Engineer: What surface of the target does this binder cover?

Analyst: A largely hydrophobic, mostly helical face of cyclin-dependent kinase-like 2, with loops and charged residues around its edge. All the structures and outcomes here are computed, not measured, with each effect resting on how a structure prediction model scores the interface.

Engineer: The target sequence is: MERYESLGPVGEGSYGIVLKCRHRDSGRLVAIKKFLDSDQDKTVKKIALREVKLLRQLRHDNLVNLLEVWKRRHRWYLVFEFVDRTLLEDLEQNPNGLDLSTCRTYLFQVLRAVDFCHQQNVIHRDIKPENILISRDSVVKLCDFGFARTILSPSEGGVYTDYVATRWYRAPELLVGDIKYGKPVDVWALGCLVIEMLTGQPLFPGDSDLDQIFHIVR

The starting design, a two-helix minibinder, is: MRRLSKEEKKKLYDKFSYAFKLVKDFFRDVVDEEFGDDGDRYRSFLEEFLPQFKRFEDFLKRLVE

This is the structural model for those sequences.
Amino acid sequence: MERYESLGPVGEGSYGIVLKCRHRDSGRLVAIKKFLDSDQDKTVKKIALREVKLLRQLRHDNLVNLLEVWKRRHRWYLVFEFVDRTLLEDLEQNPNGLDLSTCRTYLFQVLRAVDFCHQQNVIHRDIKPENILISRDSVVKLCDFGFARTILSPSEGGVYTDYVATRWYRAPELLVGDIKYGKPVDVWALGCLVIEMLTGQPLFPGDSDLDQIFHIVR
Amino acid sequence: MRRLSKEEKKKLYDKFSYAFKLVKDFFRDVVDEEFGDDGDRYRSFLEEFLPQFKRFEDFLKRLVE
Repeated sequence: MERYESLGPVGEGSYGIVLKCRHRDSGRLVAIKKFLDSDQDKTVKKIALREVKLLRQLRHDNLVNLLEVWKRRHRWYLVFEFVDRTLLEDLEQNPNGLDLSTCRTYLFQVLRAVDFCHQQNVIHRDIKPENILISRDSVVKLCDFGFARTILSPSEGGVYTDYVATRWYRAPELLVGDIKYGKPVDVWALGCLVIEMLTGQPLFPGDSDLDQIFHIVR
Repeated sequence: MRRLSKEEKKKLYDKFSYAFKLVKDFFRDVVDEEFGDDGDRYRSFLEEFLPQFKRFEDFLKRLVE
């Protein structure tokens, strides 16, 4: 903590904030994910610990690299390599979509990341433009494993909540409350991502209430 | 929860069906020439993705009927 100088916030969420920081000795840029007070919200603690556990075991060129972890004053701090921008920022600057070459380049790298995770029996469950980081050299990195799950065995089927993923990219089985998630949930989100990259617009924006449709039919 | 009107259901179906066509056209036109591990990975993704979207398209079509 004291080894880093804050350069300002670069993201916010319900779990906390992300700060751009510089290591005081080396000058290395990092992103520090500062979680909300974990003593008041046990969900925040679960999310932080899950991300730490998974990112220590998952090392890949297209996954964000976790450098350090510490807890101070009841808050978790996760230090990541800094990556220039998100896919969301590119989409906001391109309301009619990205060119096809860019779409192809980004998609193949996200597929490498997701394929690696799935080979390790890990489902991300929150694939969306905010969680796709893009370096200045166009290297794409998947981030934010706080909602991810490991598929270990049938006896490990804990309670899955449908609040962990943004509604815009949820697979249909998540929308109907299916408690046995498979790898197809990430595949669905990737399909939605491709559509958004091509058109510049999310397929199912937040005004859509797909939950009602799925409940009516079932 | 609010029920969707028949017009809203039809609009959702048309939007999804068009988006699905765009993705299929992208796959055909841009990535058919990709070889090696990325090409294999991409085709494996298609094999999982296309049935999911097709099932959802069929679901939306039944909802309109």

What does F53E do in the binder's second helix?

Analyst: It scores below the starting design. F53 rests against the target's W188, G191 and I195, while the mutant cannot be placed on the target with confidence. A likely reason is the cost of burying a negative charge on a nonpolar patch.

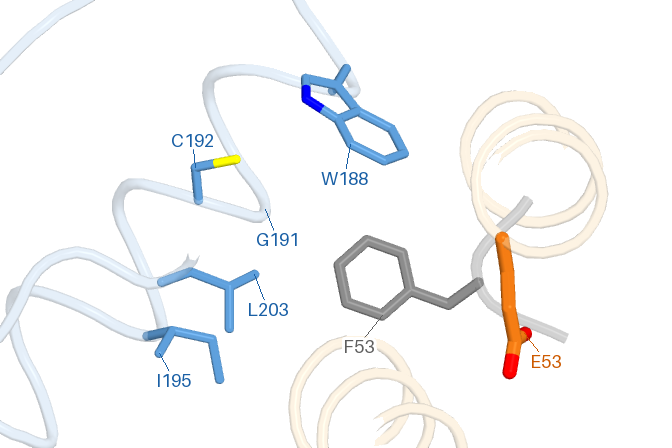
F53E beside target W188, G191 and I195, with the old side chain gray, the new one orange and target residues blue. Each close-up shows one of several predicted models, with close polar atoms joined by dashes; the description keeps to bonds found in a majority of the models.

Engineer: And Y42N, earlier in that helix?

Analyst: It ranks worse than the start. The tyrosine ring covers the target's L107, F108 and L111. With asparagine the model finds no reliable binding arrangement, plausibly because a short polar amide cannot cover those greasy side chains.

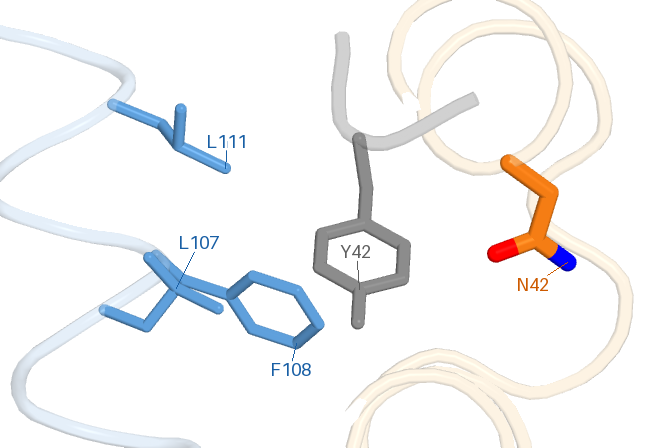
Y42N with target L107, F108 and L111.

Engineer: What about L63I, near the binder's C-terminus?

Analyst: It is inferior to the start by the score. L63 has no consistent partner, whereas isoleucine reaches the target's I216. Elsewhere the first helix gains contacts, but binder Y42, F53 and F56 lose target F108, I195 and F204 respectively. Those aromatic contacts may be worth more than the gains.

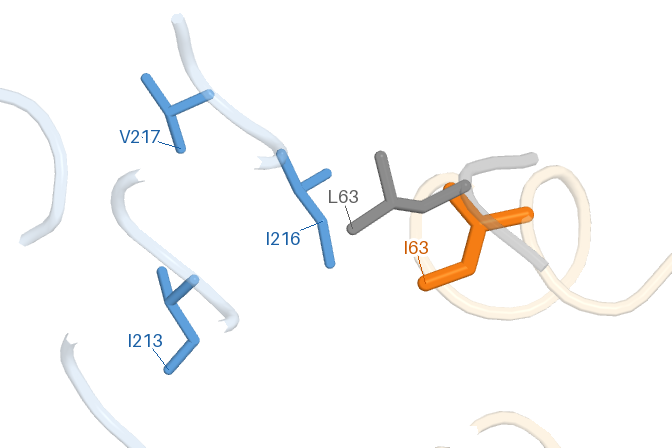
L63I near target I213, I216 and V217.

Engineer: How does F45M fare?

Analyst: It is less likely to bind than the start, by the model. F45 spans the target's L111, V187 and L190. Methionine keeps L111 but trades the others for V114 and D115, and binder E48 loses V187 too. The flexible chain seems unable to bridge the target's helices as the ring does.

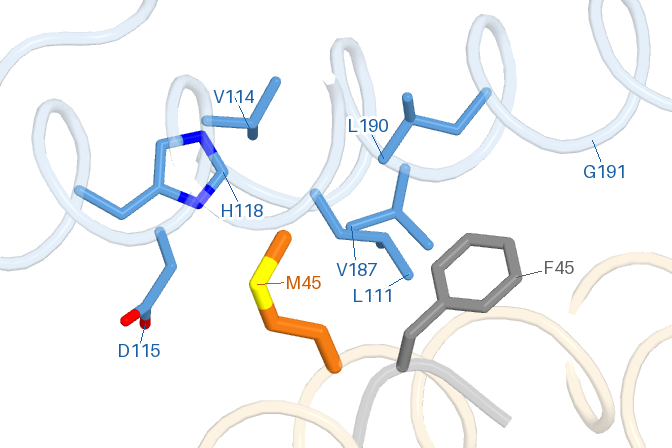
F45M among target L111, V114, D115, V187 and L190.

Engineer: And the same exchange at F56M?

Analyst: It is predicted to be harmful. F56 nestles among the target's P172, W188 and F204, and methionine retains only W188. Proline and aromatic side chains pair well with a flat ring, which probably explains the preference. The starting design remains the running best.

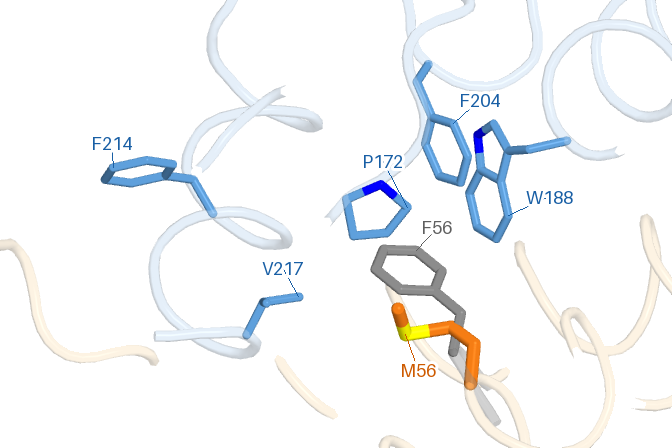
F56M with target P172, W188 and F204.

Engineer: What happens with F49M?

Analyst: It scores above the start and becomes the running best. F49 lies over the target's G191, while methionine contacts V187 instead. Binder F56 also gains target L175, though binder Q52 loses its packing against P184. A flexible nonpolar chain may fit this spot more easily and let its neighbors settle.

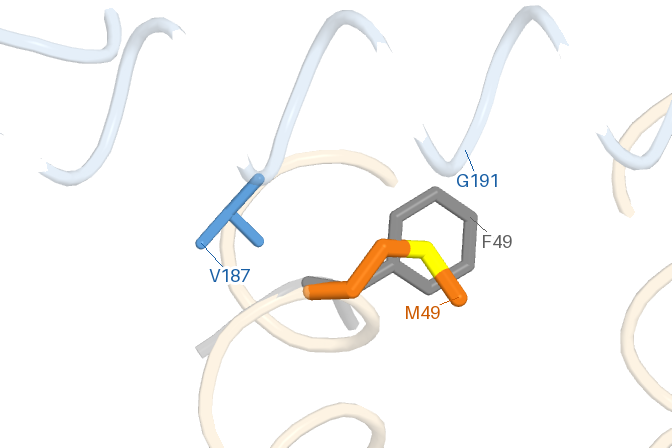
F49M beside target V187 and G191.

Engineer: With M49 carried forward, what does K15M do in the first helix?

Analyst: It ranks far worse. In the running best, K15 hydrogen-bonds to the backbone of target L203 and forms a salt bridge with D209. Methionine's side chain can supply neither, and the mutant's placement becomes uncertain. That suggests a need for a polar group here, without showing which interaction matters.

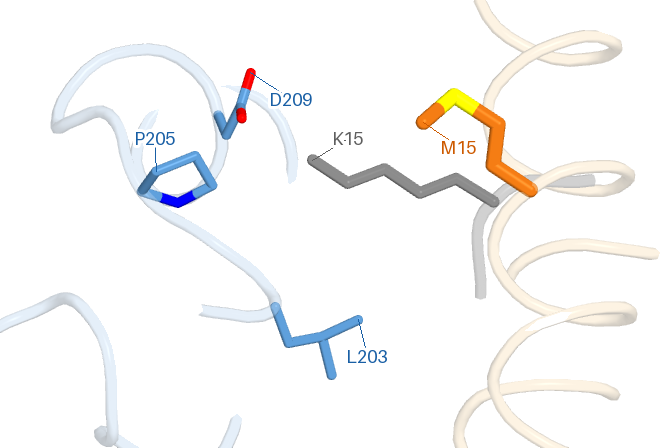
K15M near target L203, P205 and D209.

Engineer: How about Q52K, back in the second helix?

Analyst: It scores below the running best. Q52 only grazes the target around P184 and W188. Lysine lies against both and forms a salt bridge with target E173, while binder L4 loses I216 and F56 loses L175, with some gains elsewhere. The contacts don't clearly explain the drop, but a new salt bridge evidently guarantees nothing.

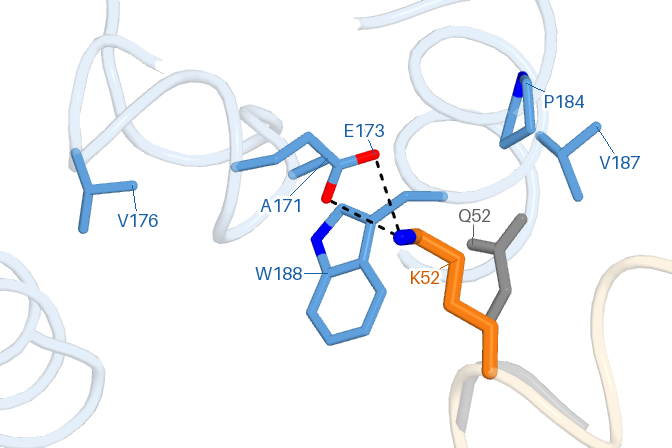
Q52K with target E173, P184 and W188.

Engineer: What is the effect of F45Q?

Analyst: It is far inferior by the score. The ring's packing with target L111, V187 and L190 gives way to faint contact with L111, D115 and V187. Nearby, binder D38 loses its salt bridge to target R112. A polar amide is probably a poor filler for this hydrophobic gap.

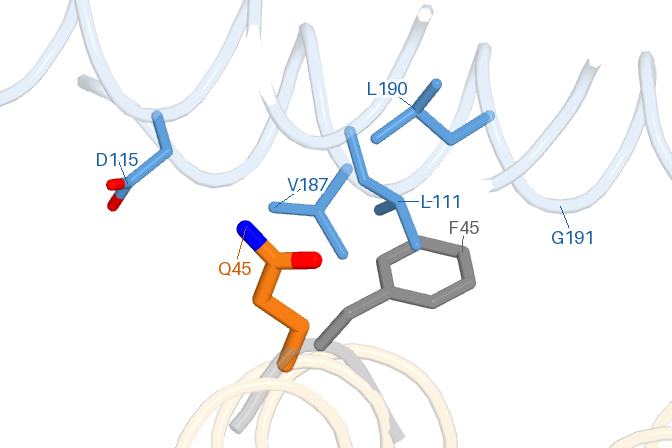
F45Q among target L111, D115, V187 and L190.

Engineer: And R55N?

Analyst: It is much less likely to bind, by the model. R55 merely brushes the target's L175, and asparagine has no lasting contact. Farther off, binder D38 loses its salt bridge to R112 and binder R41 leaves L111. The local contact hardly explains so large a drop, though asparagine's weaker preference for helices could contribute.

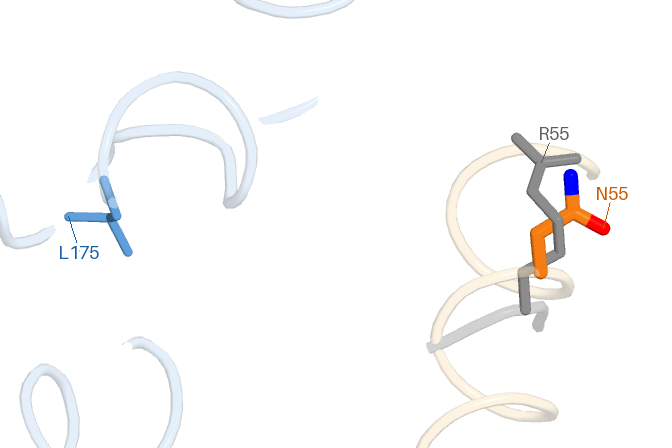
R55N beside target L175.

Engineer: What does F56S give?

Analyst: It scores far below the running best. There, F56 touches the target's P172, L175, W188, F204 and I213, and with serine no dependable complex emerges. Small, polar serine presumably leaves that pocket empty, in line with the earlier suggestion that it suits a ring.

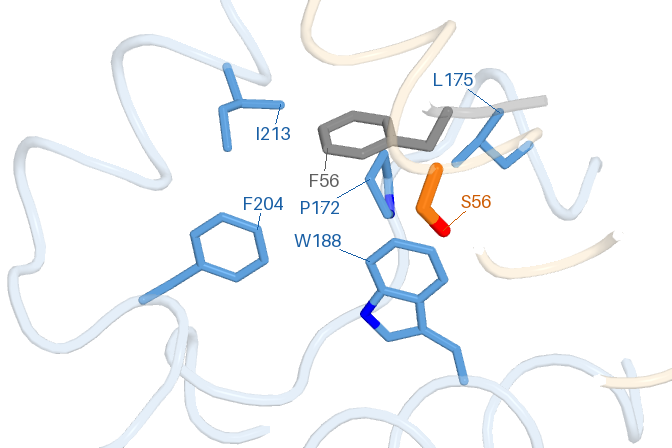
F56S with target P172, L175, W188, F204 and I213.

Engineer: How does R41G compare?

Analyst: It is predicted to be very harmful. R41 lies along the target's L111 and R112 and forms a salt bridge with D115, although its charge sits close to the like charge of R112. Glycine makes no stable contact, and binder V30 and E34 lose target F108. Lost packing, the lost bridge and a floppier helix are all possible causes.

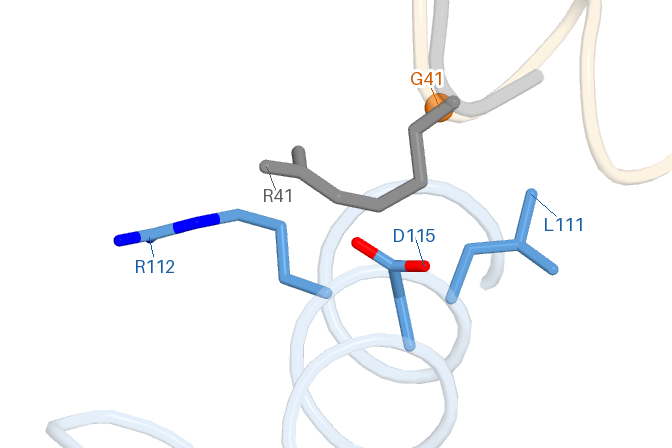
R41G near target L111, R112 and D115.

Engineer: What about V23K together with Q52V?

Analyst: The pair ranks far worse. Binder V23 touches the target's I195, Q52 skims the region around P184, and the double mutant has no trustworthy placement. A lysine charge on the hydrophobic surface is a reasonable suspect, but valine is also a weaker helix former than glutamine, and their effects can't be separated.

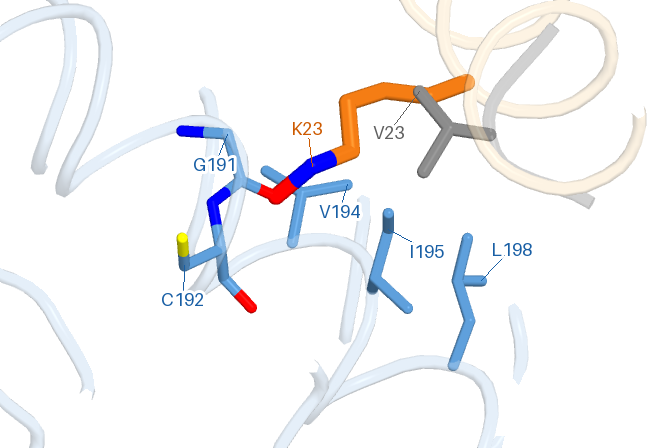
V23K, one of the paired mutations, with target G191, V194, I195 and L198.

Engineer: And F53T?

Analyst: It is far inferior to the running best by the score. The ring covers target W188, G191 and I195, and with threonine the model cannot settle on a complex. Threonine is uncharged, so together with F53E this suggests that the site needs nonpolar bulk and that avoiding charge is not enough.

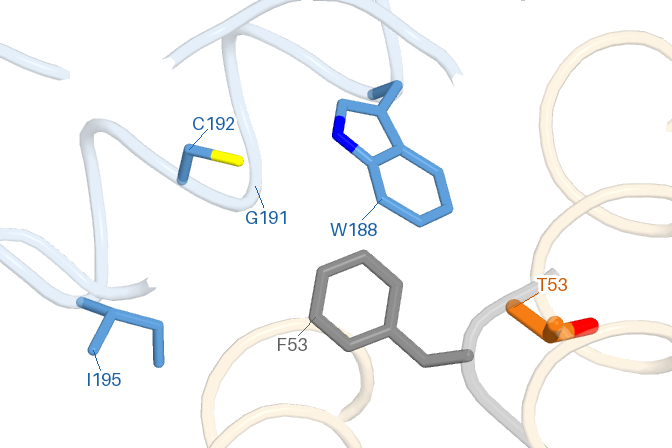
F53T beside target W188, G191 and I195.

Engineer: What comes of K15H?

Analyst: It is predicted to be helpful, and joins M49 in the running best. Histidine keeps lysine's hydrogen bond to the backbone of target L203 but gives up the salt bridge with D209, while binder Q52 gains contact with W188. Set beside K15M, this implies that the hydrogen bond is the interaction worth keeping.

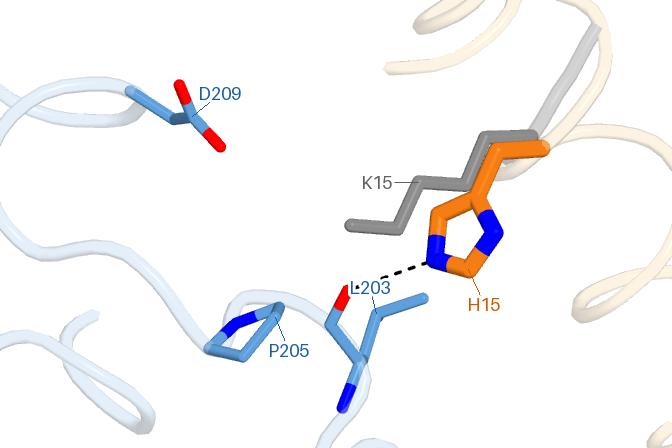
K15H near target L203, P205 and D209.

Engineer: How does histidine do at Y42H?

Analyst: It scores far below the new running best. Tyrosine lies across target L107, F108 and L111, whereas the mutant's position on the target is unresolved. Histidine is aromatic but smaller and more polar, so, as with asparagine, the problem is probably too little hydrophobic surface.

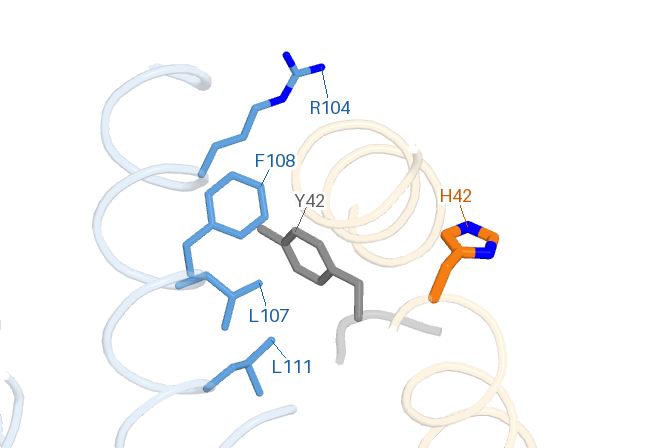
Y42H with target R104, L107, F108 and L111.

Engineer: What about F45I?

Analyst: It ranks far worse. Isoleucine touches target L111 and D115 but loses phenylalanine's reach to V187 and L190, even though binder M49 picks up L190. Like methionine and glutamine, it fails to span the gap, so the ring's shape seems to matter beyond simple hydrophobicity.

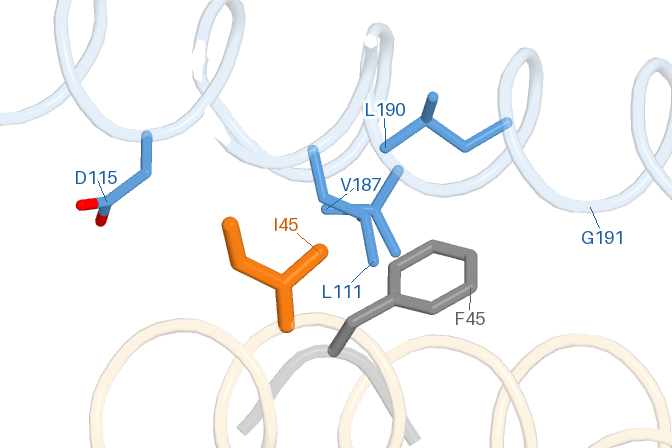
F45I among target L111, D115, V187 and L190.

Engineer: And V23L together with R41I?

Analyst: The pair is superior by the score, and both are carried forward. Leucine extends valine's contact with target I195 to G191 and V194. Isoleucine keeps arginine's contact with target L111, while shedding both the D115 salt bridge and the like-charge approach to R112. Binder D38 also loses its bridge to R112. Fuller packing or less repulsion could be responsible, and neither mutation can be credited alone. Still, the D115 bridge looks dispensable here, so R41G more likely suffers from lost packing or helix stability.

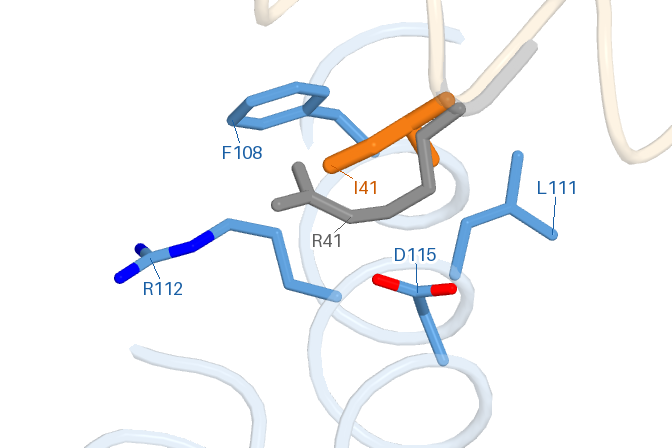
R41I, one of the paired mutations, near target F108, L111, R112 and D115.

Engineer: Which design comes out best overall?

Analyst: The one carrying K15H, V23L, R41I and F49M. It ranks far better than the start, and its predicted interface is confident. Its sequence is: MRRLSKEEKKKLYDHFSYAFKLLKDFFRDVVDEEFGDDGDIYRSFLEEMLPQFKRFEDFLKRLVE

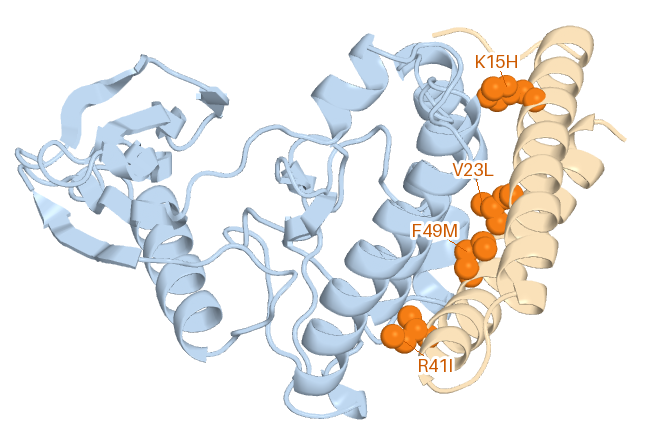
The final complex, with the target pale blue, the binder pale orange and side chains that differ from the start as orange spheres.

Engineer: So what does this target want from a binder?

Analyst: The predictions favor large aromatic side chains on the binder's second helix: Y42 over target L107, F108 and L111, F45 between L111, V187 and L190, F53 on W188 and G191, and F56 among P172, W188 and F204. On the first helix, F16, F26 and F27 also cover hydrophobic surface, though no mutant tests them.

Around those rings, the model prefers flexible methionine at binder position 49 and, as a pair, leucine at 23 and isoleucine at 41. At 15 it favors a side chain that can hydrogen-bond to the backbone of target L203, with histidine the best of those tried.

The predictions argue against shrinking those second-helix anchors or making them polar or charged, and against glycine at 41, asparagine at 55, lysine at 52 and isoleucine at 63. Salt bridges at the rim appear to count for less than well-fitted hydrophobic packing and that backbone hydrogen bond.